# Edits to a minibinder against prophage pi2 protein 40

Target, prophage pi2 protein 40 (possibly one domain of it): MEKTILISGKEVRLKNTGSFALRYKEQFGKNPISEIMGMIEVFKDMDIDSISPELDLGDLKKIDFDVFYNVTWTMAKTADKSIVSPLDWLDEFDEFPIIDILPEVMDMLIQSFTSTIQSKKNMNHPAMKR

Starting binder, 75 residues: SEIERRLQKVIDKIEDEDIKRRVKFAVDMALAKAKGMEGEQKKLWVEGTIEFLQEQGIPPKYLDQLIKILRELLN

Predicted starting complex, target first:
Amino acid sequence: MEKTILISGKEVRLKNTGSFALRYKEQFGKNPISEIMGMIEVFKDMDIDSISPELDLGDLKKIDFDVFYNVTWTMAKTADKSIVSPLDWLDEFDEFPIIDILPEVMDMLIQSFTSTIQSKKNMNHPAMKR
Amino acid sequence: SEIERRLQKVIDKIEDEDIKRRVKFAVDMALAKAKGMEGEQKKLWVEGTIEFLQEQGIPPKYLDQLIKILRELLN
């Protein structure tokens, strides 16, 4: 799946494919799957309403920001192979606003990681009789 | 599948509903993704799932059973 988002006024293409975990590990030297499962669980428990008193710094602290930056870079690199190294890439933006970017990235991760689970639920729903 | 049924039996024994929910989520994802993968990608998914489970507070006797069954996906 692929989408384009705005980061500091620049269009950034994000793409998530089957190569995600391999590209992440090749670049960052760590298996991303455990950290992403943790991020998805934390994100699903967040109240994303920006004016909600339940969304605070404590909730954001549960997100590993290094993992977030690395995931976002991996998706950008997948969409555009000319994307430079992670720190050089982050330097291209005046700001990298986590609050604005995190929901977009998590939406892509959740759809990717849970799409097969959703398909199983739909197949188990008795639309097929006998 | 037999692996899916064996994993579910262990999950059902977990008493803490929040732990059970998180374990169910991770196991279902691993089963769905790992079956569509081979080689290093499959290994990353299975090992990453095991790593996640180790941090969920699962009683050790159930955690050990889950790890053993999940590693069978790599055979």
């Amino acid at each position: 799946m692929e989408k384009t988002i705005l980061i500091s006024g620049k269009e950034v293409r994000l793409k998530n494919t089957g190569s995600f975990a391999l590209r992440y590990k090749e670049q960052f030297g760590k298996n991303p799957i455990s950290e992403i499962m943790g991020m998805i669980e934390v994100f699903k428990d967040m109240d994303i309403d920006s004016i909600s008193p339940e969304l605070d710094l404590g909730d954001l602290k549960k997100i590993d920001f290094d993992v977030f930056y690395n995931v976002t870079w991996t998706m950008a690199k997948t969409a555009d192979k000319s994307i430079v190294s992670p720190l050089d890439w982050l330097d291209e933006f005046d700001e990298f606003p986590i609050i604005d970017i995190l929901p977009e990235v998590m939406d892509m991760l959740i759809q990717s990681f849970t799409s097969t689970i959703q398909s199983k639920k739909n197949m188990n729903h008795p639309a097929m009789k006998r | 599948s037999e692996i899916e049924r064996r994993l579910q039996k262990v999950i059902d024994k977990i008493e803490d509903e929040d732990i059970k929910r998180r374990v169910k989520f991770a196991v279902d994802m691993a089963l769905a993704k790992a079956k569509g993968m081979e080689g290093e990608q499959k290994k990353l998914w299975v090992e990453g799932t095991i790593e996640f489970l180790q941090e969920q507070g699962i009683p050790p006797k159930y955690l050990d059973q889950l790890i053993k069954i999940l590693r069978e996906l790599l055979n």

The site comprised helical target residues, including Leu22, Lys25, Ser34, Met37, Glu41 and Phe113, and loop residues such as Asn31 and Thr116. The binder met it mainly through its second and third helices. All structures and outcomes here were computed, and none was measured.

## 1. Positions 21, 40 and 51

With histidine in place of binder Arg21, phenylalanine in place of Glu40 and tyrosine in place of Glu51, predicted binding was greatly reduced. Arg21 and Glu40 had formed salt bridges with target Glu41 and Lys25, respectively, while Glu51 lay against target Ser34. Losing those charge pairs may have been costly, but the mutant could not be placed reliably on the target.

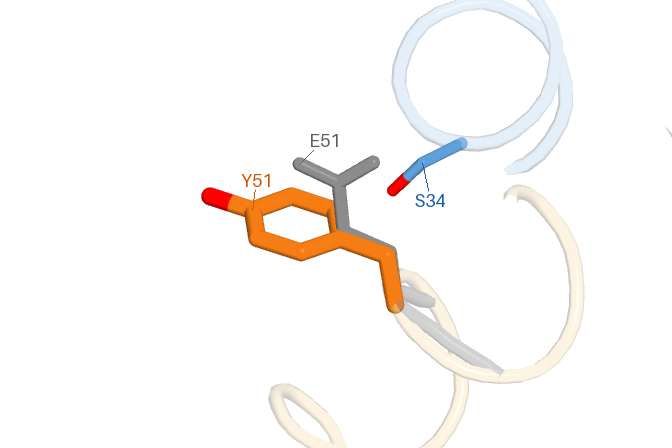
Tyrosine in place of Glu51 near target Ser34, overlaid on the earlier pose, with the old side chain gray, the new one orange and the target blue. Dashes in these pictures mark polar contacts in a single prediction; the text follows the consensus of the predictions, so the two can differ.

## 2. Positions 4, 25 and 44

Tyrosine in place of binder Glu4, glutamate in place of Phe25 and aspartate in place of Leu44 gave far weaker predicted binding, with no dependable pose. Glu4 had only grazed target Lys120. Phe25, however, had covered target Ile40 and Glu41, and Leu44 had nestled among target Ala21, Leu22, Lys25 and Asn31. Carboxylates, which are costly to bury, probably suited these hydrophobic positions poorly.

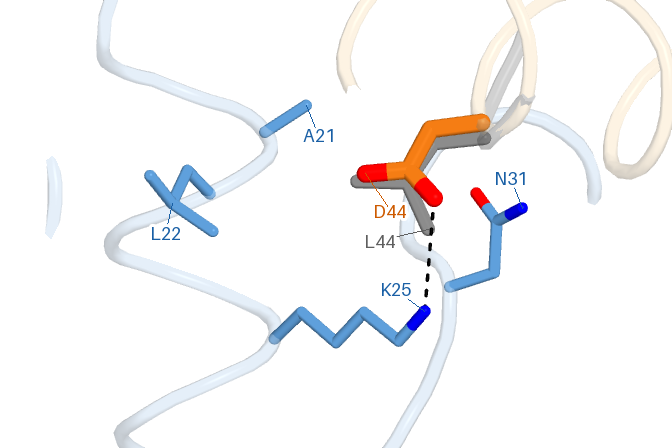
Aspartate in place of Leu44, with target Ala21, Leu22, Lys25 and Asn31.

## 3. Position 41

Leucine in place of binder Gln41 left predicted binding essentially unchanged. Glutamine had rested on target Leu22, whereas leucine only brushed Gly18, Ala21 and Leu22, so its greater hydrophobicity apparently found little use. The edit was not kept.

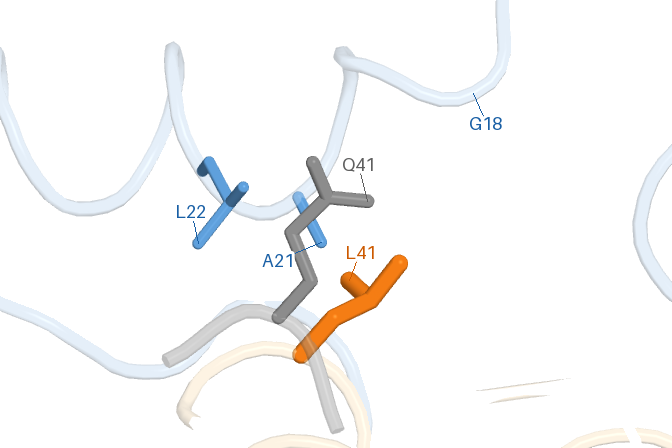
Leucine in place of Gln41, with target Gly18, Ala21 and Leu22.

## 4. Position 47

With aspartate in place of binder Glu47, predicted binding was about the same. Both acids made only glancing contact with target Asn31, consistent with a peripheral position. The starting design was retained.

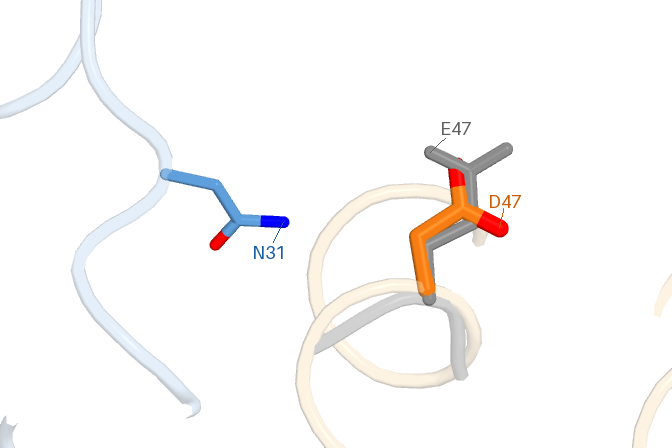
Aspartate in place of Glu47, beside target Asn31.

## 5. Positions 22, 26 and 33

A mutant with tyrosine in place of binder Arg22, leucine in place of Ala26 and valine in place of Lys33 was predicted to bind much more weakly. Arg22 had skimmed target Glu41, Ala26 had abutted target Met37, and Lys33 had lain on target Phe113 while hydrogen-bonding to the Ser112 backbone. Valine cannot supply that side-chain bond, and leucine may have crowded Met37, but the pose was too uncertain to tell.

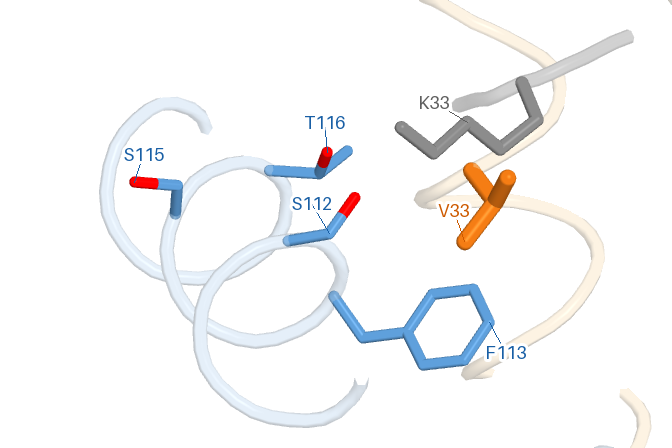
Valine in place of Lys33, with target Ser112, Phe113, Ser115 and Thr116.

## 6. Positions 44, 45 and 49

Tyrosine in place of binder Leu44, valine in place of Trp45 and valine in place of Thr49 sharply reduced predicted binding. No trustworthy pose emerged. Trp45 had spanned target Ile33 and Phe113, and Thr49 had contacted target Met37. Shrinking the tryptophan while enlarging its neighbor plausibly spoiled the hydrophobic fit.

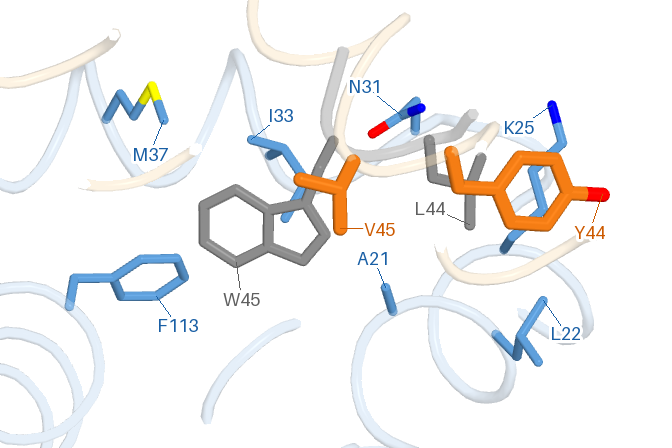
Tyrosine in place of Leu44 and valine in place of Trp45, with target residues including Leu22, Ile33 and Phe113.

## 7. Positions 32, 33 and 44

With histidine in place of binder Ala32, threonine in place of Lys33 and tryptophan in place of Leu44, predicted binding fell steeply. The binder shifted: His32 met target Phe113 instead of Thr116, and Thr33 lacked the bond to target Ser112. Trp44 reached target Pro32 but lost Ala21 and the backbone hydrogen bond to Asn31. The larger rings may not have fitted the original pose.

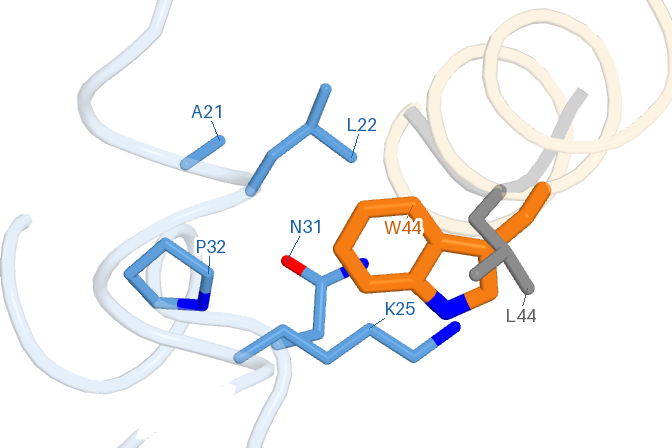
Tryptophan in place of Leu44, with the old binder overlaid on the new pose near target Ala21, Leu22, Lys25, Asn31 and Pro32.

## 8. Position 29

Isoleucine in place of binder Met29 improved predicted binding. It kept the contacts with target Met37 and Phe113 and also reached Ile117, although that contact did not persist in later models. A branched, less flexible hydrophobic side chain may have filled this nonpolar patch better. The mutant became the best design so far.

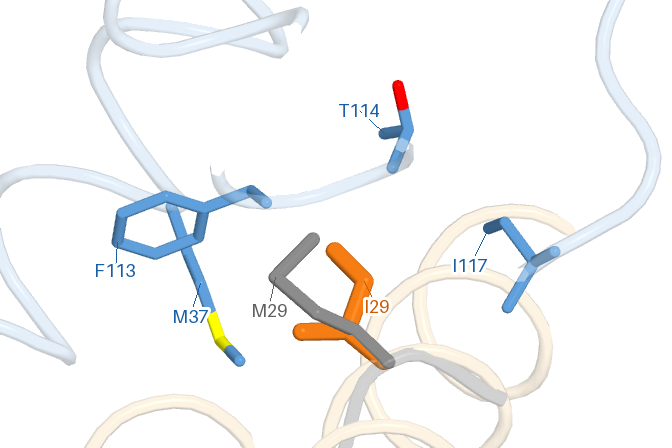
Isoleucine in place of Met29, with target Met37, Phe113, Thr114 and Ile117.

## 9. Positions 24, 32 and 55

A mutant with glutamate in place of binder Lys24, glycine in place of Ala32 and lysine in place of Glu55 was predicted to bind more tightly. Position 24 made no lasting target contact in either form. Gly32 exchanged alanine's packing on target Thr116 for a backbone hydrogen bond. Unlike the glutamate, Lys55 engaged the target, hydrogen-bonding to Ser34 and forming a salt bridge with Glu35. Charge complementarity probably helped, though no edit was tested alone. All three were carried forward with Ile29.

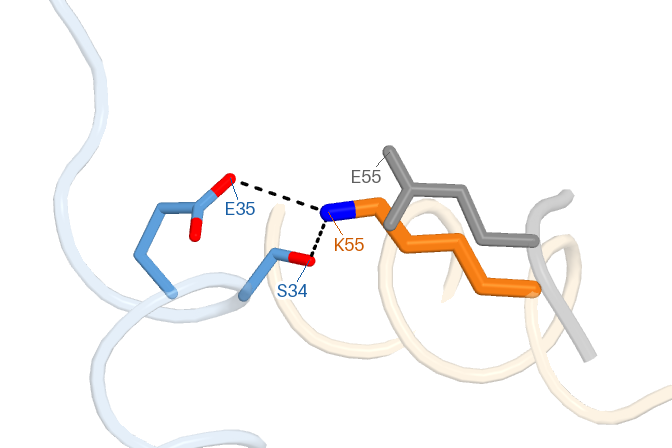
Lysine in place of Glu55, with target Ser34 and Glu35.

## 10. Positions 22, 29 and 52

Glutamine in place of binder Arg22, lysine in place of Ile29 and tyrosine in place of Phe52 greatly reduced predicted binding relative to the best design so far. Gln22 still lay against target Glu41, and Tyr52 preserved the contacts with target Ser34, Met37 and Gly38. Lys29 hydrogen-bonded to the target Phe113 backbone but left Met37, and binder Arg21 lost its salt bridge. Placing a charge in the nonpolar patch was one possible cause.

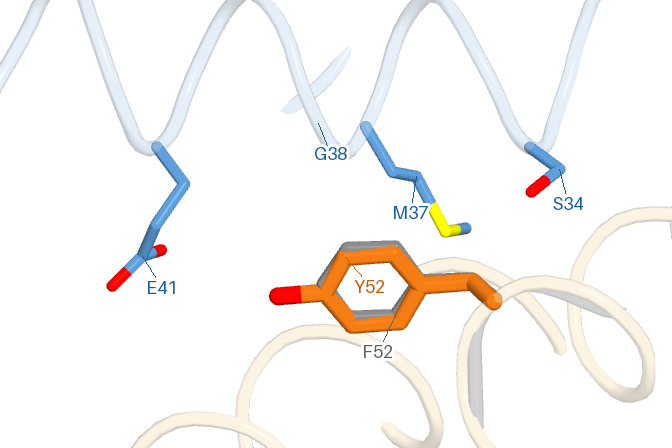
Tyrosine in place of Phe52, with target Ser34, Met37, Gly38 and Glu41.

## 11. Positions 32, 44 and 45

With glutamine in place of binder Gly32, tyrosine in place of Leu44 and leucine in place of Trp45, the binder was predicted to bind far more weakly. Gln32 touched target Thr116 without the backbone bond, while Tyr44 kept most of leucine's contacts. Leu45 lost target Phe113 and scarcely reached Ile33, suggesting that it was too small. Binder Glu40 also lost its salt bridge.

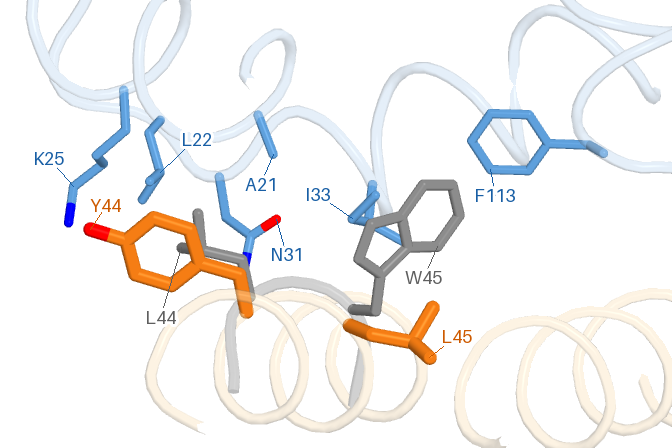
Tyrosine in place of Leu44 and leucine in place of Trp45, with target residues including Lys25, Ile33 and Phe113.

## 12. Position 33

Aspartate in place of binder Lys33 caused a large drop in predicted binding. The bond to the target Ser112 backbone disappeared, contact with Phe113 became marginal, and binder Ala26, Ile29 and Gly32 also lost contacts. A short carboxylate can neither donate a hydrogen bond to a backbone carbonyl nor lay a long carbon chain across a ring, which may explain the loss.

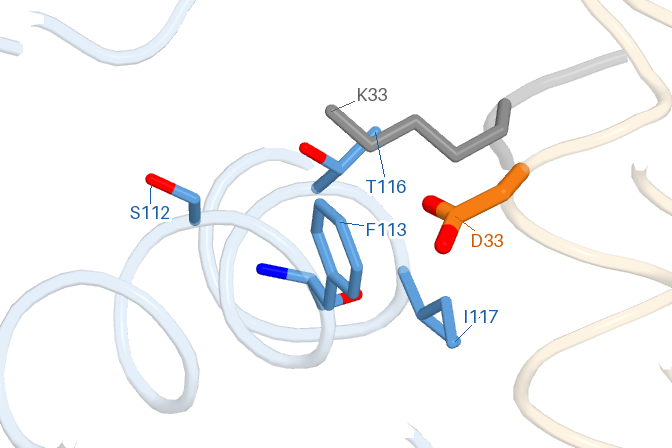
Aspartate in place of Lys33, with target Ser112, Phe113, Thr116 and Ile117.

## 13. Positions 29, 35 and 49

Predicted binding was clearly reduced with alanine in place of binder Ile29, glutamate in place of Lys35 and isoleucine in place of Thr49. Ala29 hardly reached target Met37 and Phe113, and Glu35 lost lysine's hydrogen bond to target Gln118. Ile49 remained against Met37. The unfilled patch and the missing bond could each have contributed.

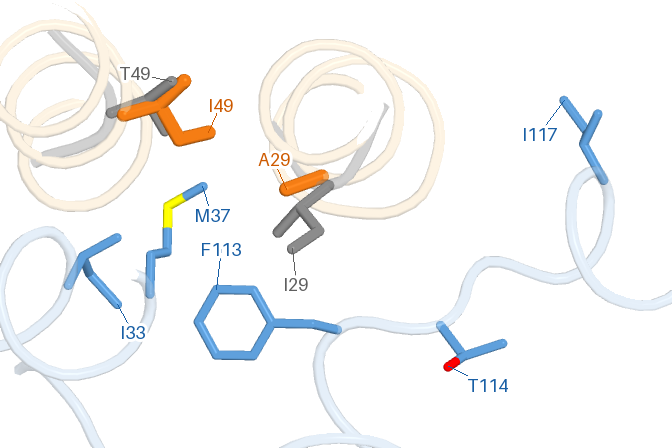
Alanine in place of Ile29 and isoleucine in place of Thr49, with target residues including Met37 and Phe113.

## 14. Position 51

Aspartate in place of binder Glu51 made little difference to predicted binding. The shorter acid added a hydrogen bond to target Ser34 and no longer sat close to the like charge of target Glu35, while binder Gly32 lost its bond to target Thr116. These effects may have offset one another, and Glu51 was retained.

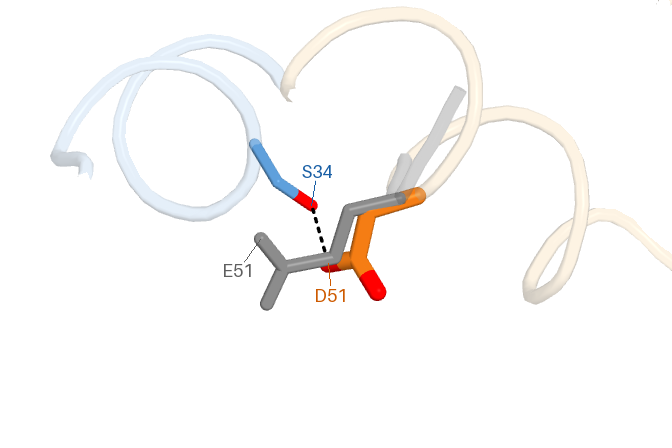
Aspartate in place of Glu51, beside target Ser34.

## 15. Position 44

With isoleucine in place of binder Leu44, predicted binding was roughly unchanged. It still contacted target Ala21, Leu22 and Lys25 and kept the backbone bond to Asn31, though it no longer packed against that residue. Similar size and hydrophobicity apparently sufficed. Leu44 stayed.

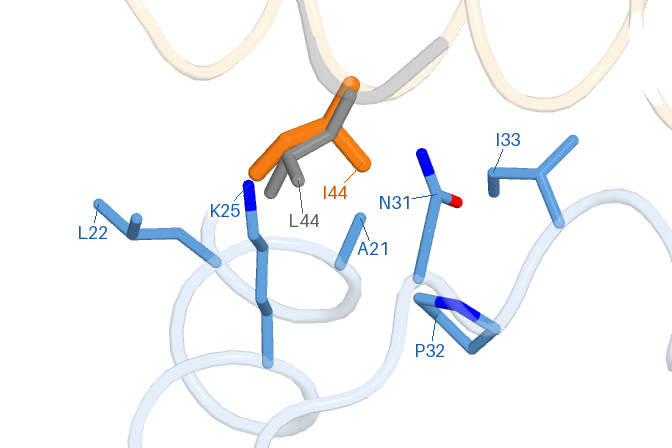
Isoleucine in place of Leu44, with target residues including Ala21, Leu22, Lys25 and Asn31.

## 16. Position 26

Glycine in place of binder Ala26 had no appreciable effect on predicted binding. Its contact with target Met37 faded, but binder Phe25 gained one there, perhaps compensating for the missing methyl group. The edit was not adopted.

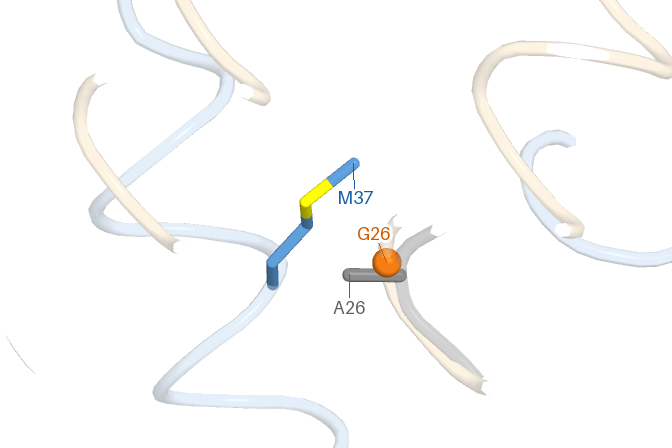
Glycine in place of Ala26, beside target Met37.

## 17. Position 33

Tyrosine in place of binder Lys33 gave much weaker predicted binding. Like lysine, it hydrogen-bonded to the target Ser112 backbone and lay on Phe113. Binder Gly32 lost its bond to target Thr116, but that had also happened harmlessly in mutant 14, so the contacts did not explain the drop. Lysine's charge or flexibility may have mattered.

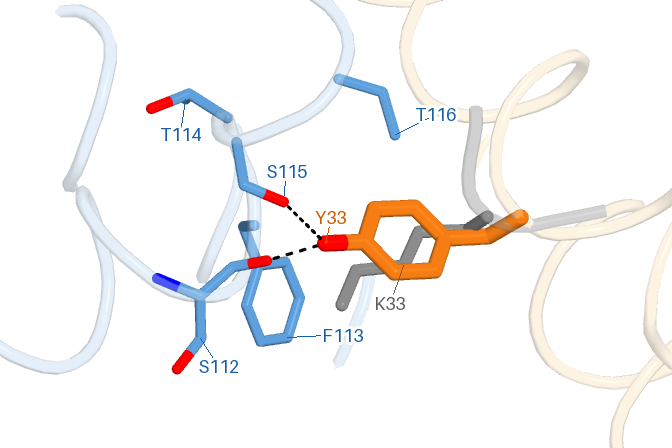
Tyrosine in place of Lys33, with target residues including Ser112, Phe113 and Thr116.

## The best design and what the target favored

Mutant 9 was the best overall, carrying Glu24, Ile29, Gly32 and Lys55. It was predicted to bind more tightly than the starting design, with a confidently modelled interface.

Final sequence: SEIERRLQKVIDKIEDEDIKRRVEFAVDIALGKAKGMEGEQKKLWVEGTIEFLQKQGIPPKYLDQLIKILRELLN

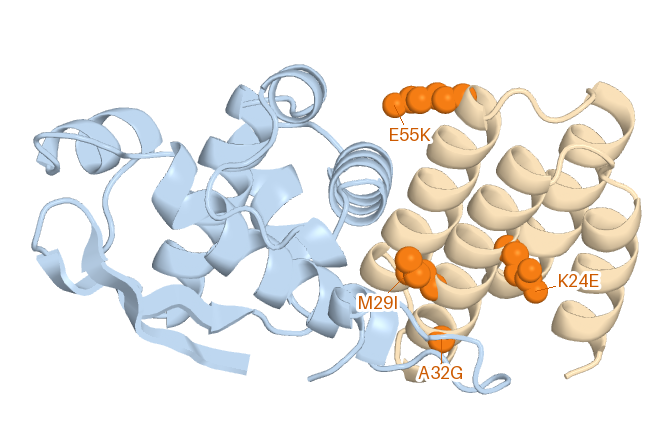
The final complex, with the target pale blue, the binder pale orange and side chains that differ from the start as orange spheres.

The predictions favored a hydrophobic center over target Ile33, Met37 and Phe113, with isoleucine at binder position 29 and tryptophan at 45. Binder Phe25 and Phe52 extended this surface, and either leucine or isoleucine at 44 suited the patch around target Leu22. Lysine was favored at binder position 33, against target Ser112 and Phe113, where both single replacements were strongly unfavorable.

Around this center, the favored design paired binder Arg21, Glu40 and Lys55 with target Glu41, Lys25 and Glu35, respectively, and set binder Gly32 against target Thr116. Binder positions 26, 41, 47 and 51 tolerated the modest edits tried. The predictions argued against charges at 25, 29 or 44, alanine at 29, aromatic rings at 44 and smaller side chains at 45, although each of these was tested only alongside other edits.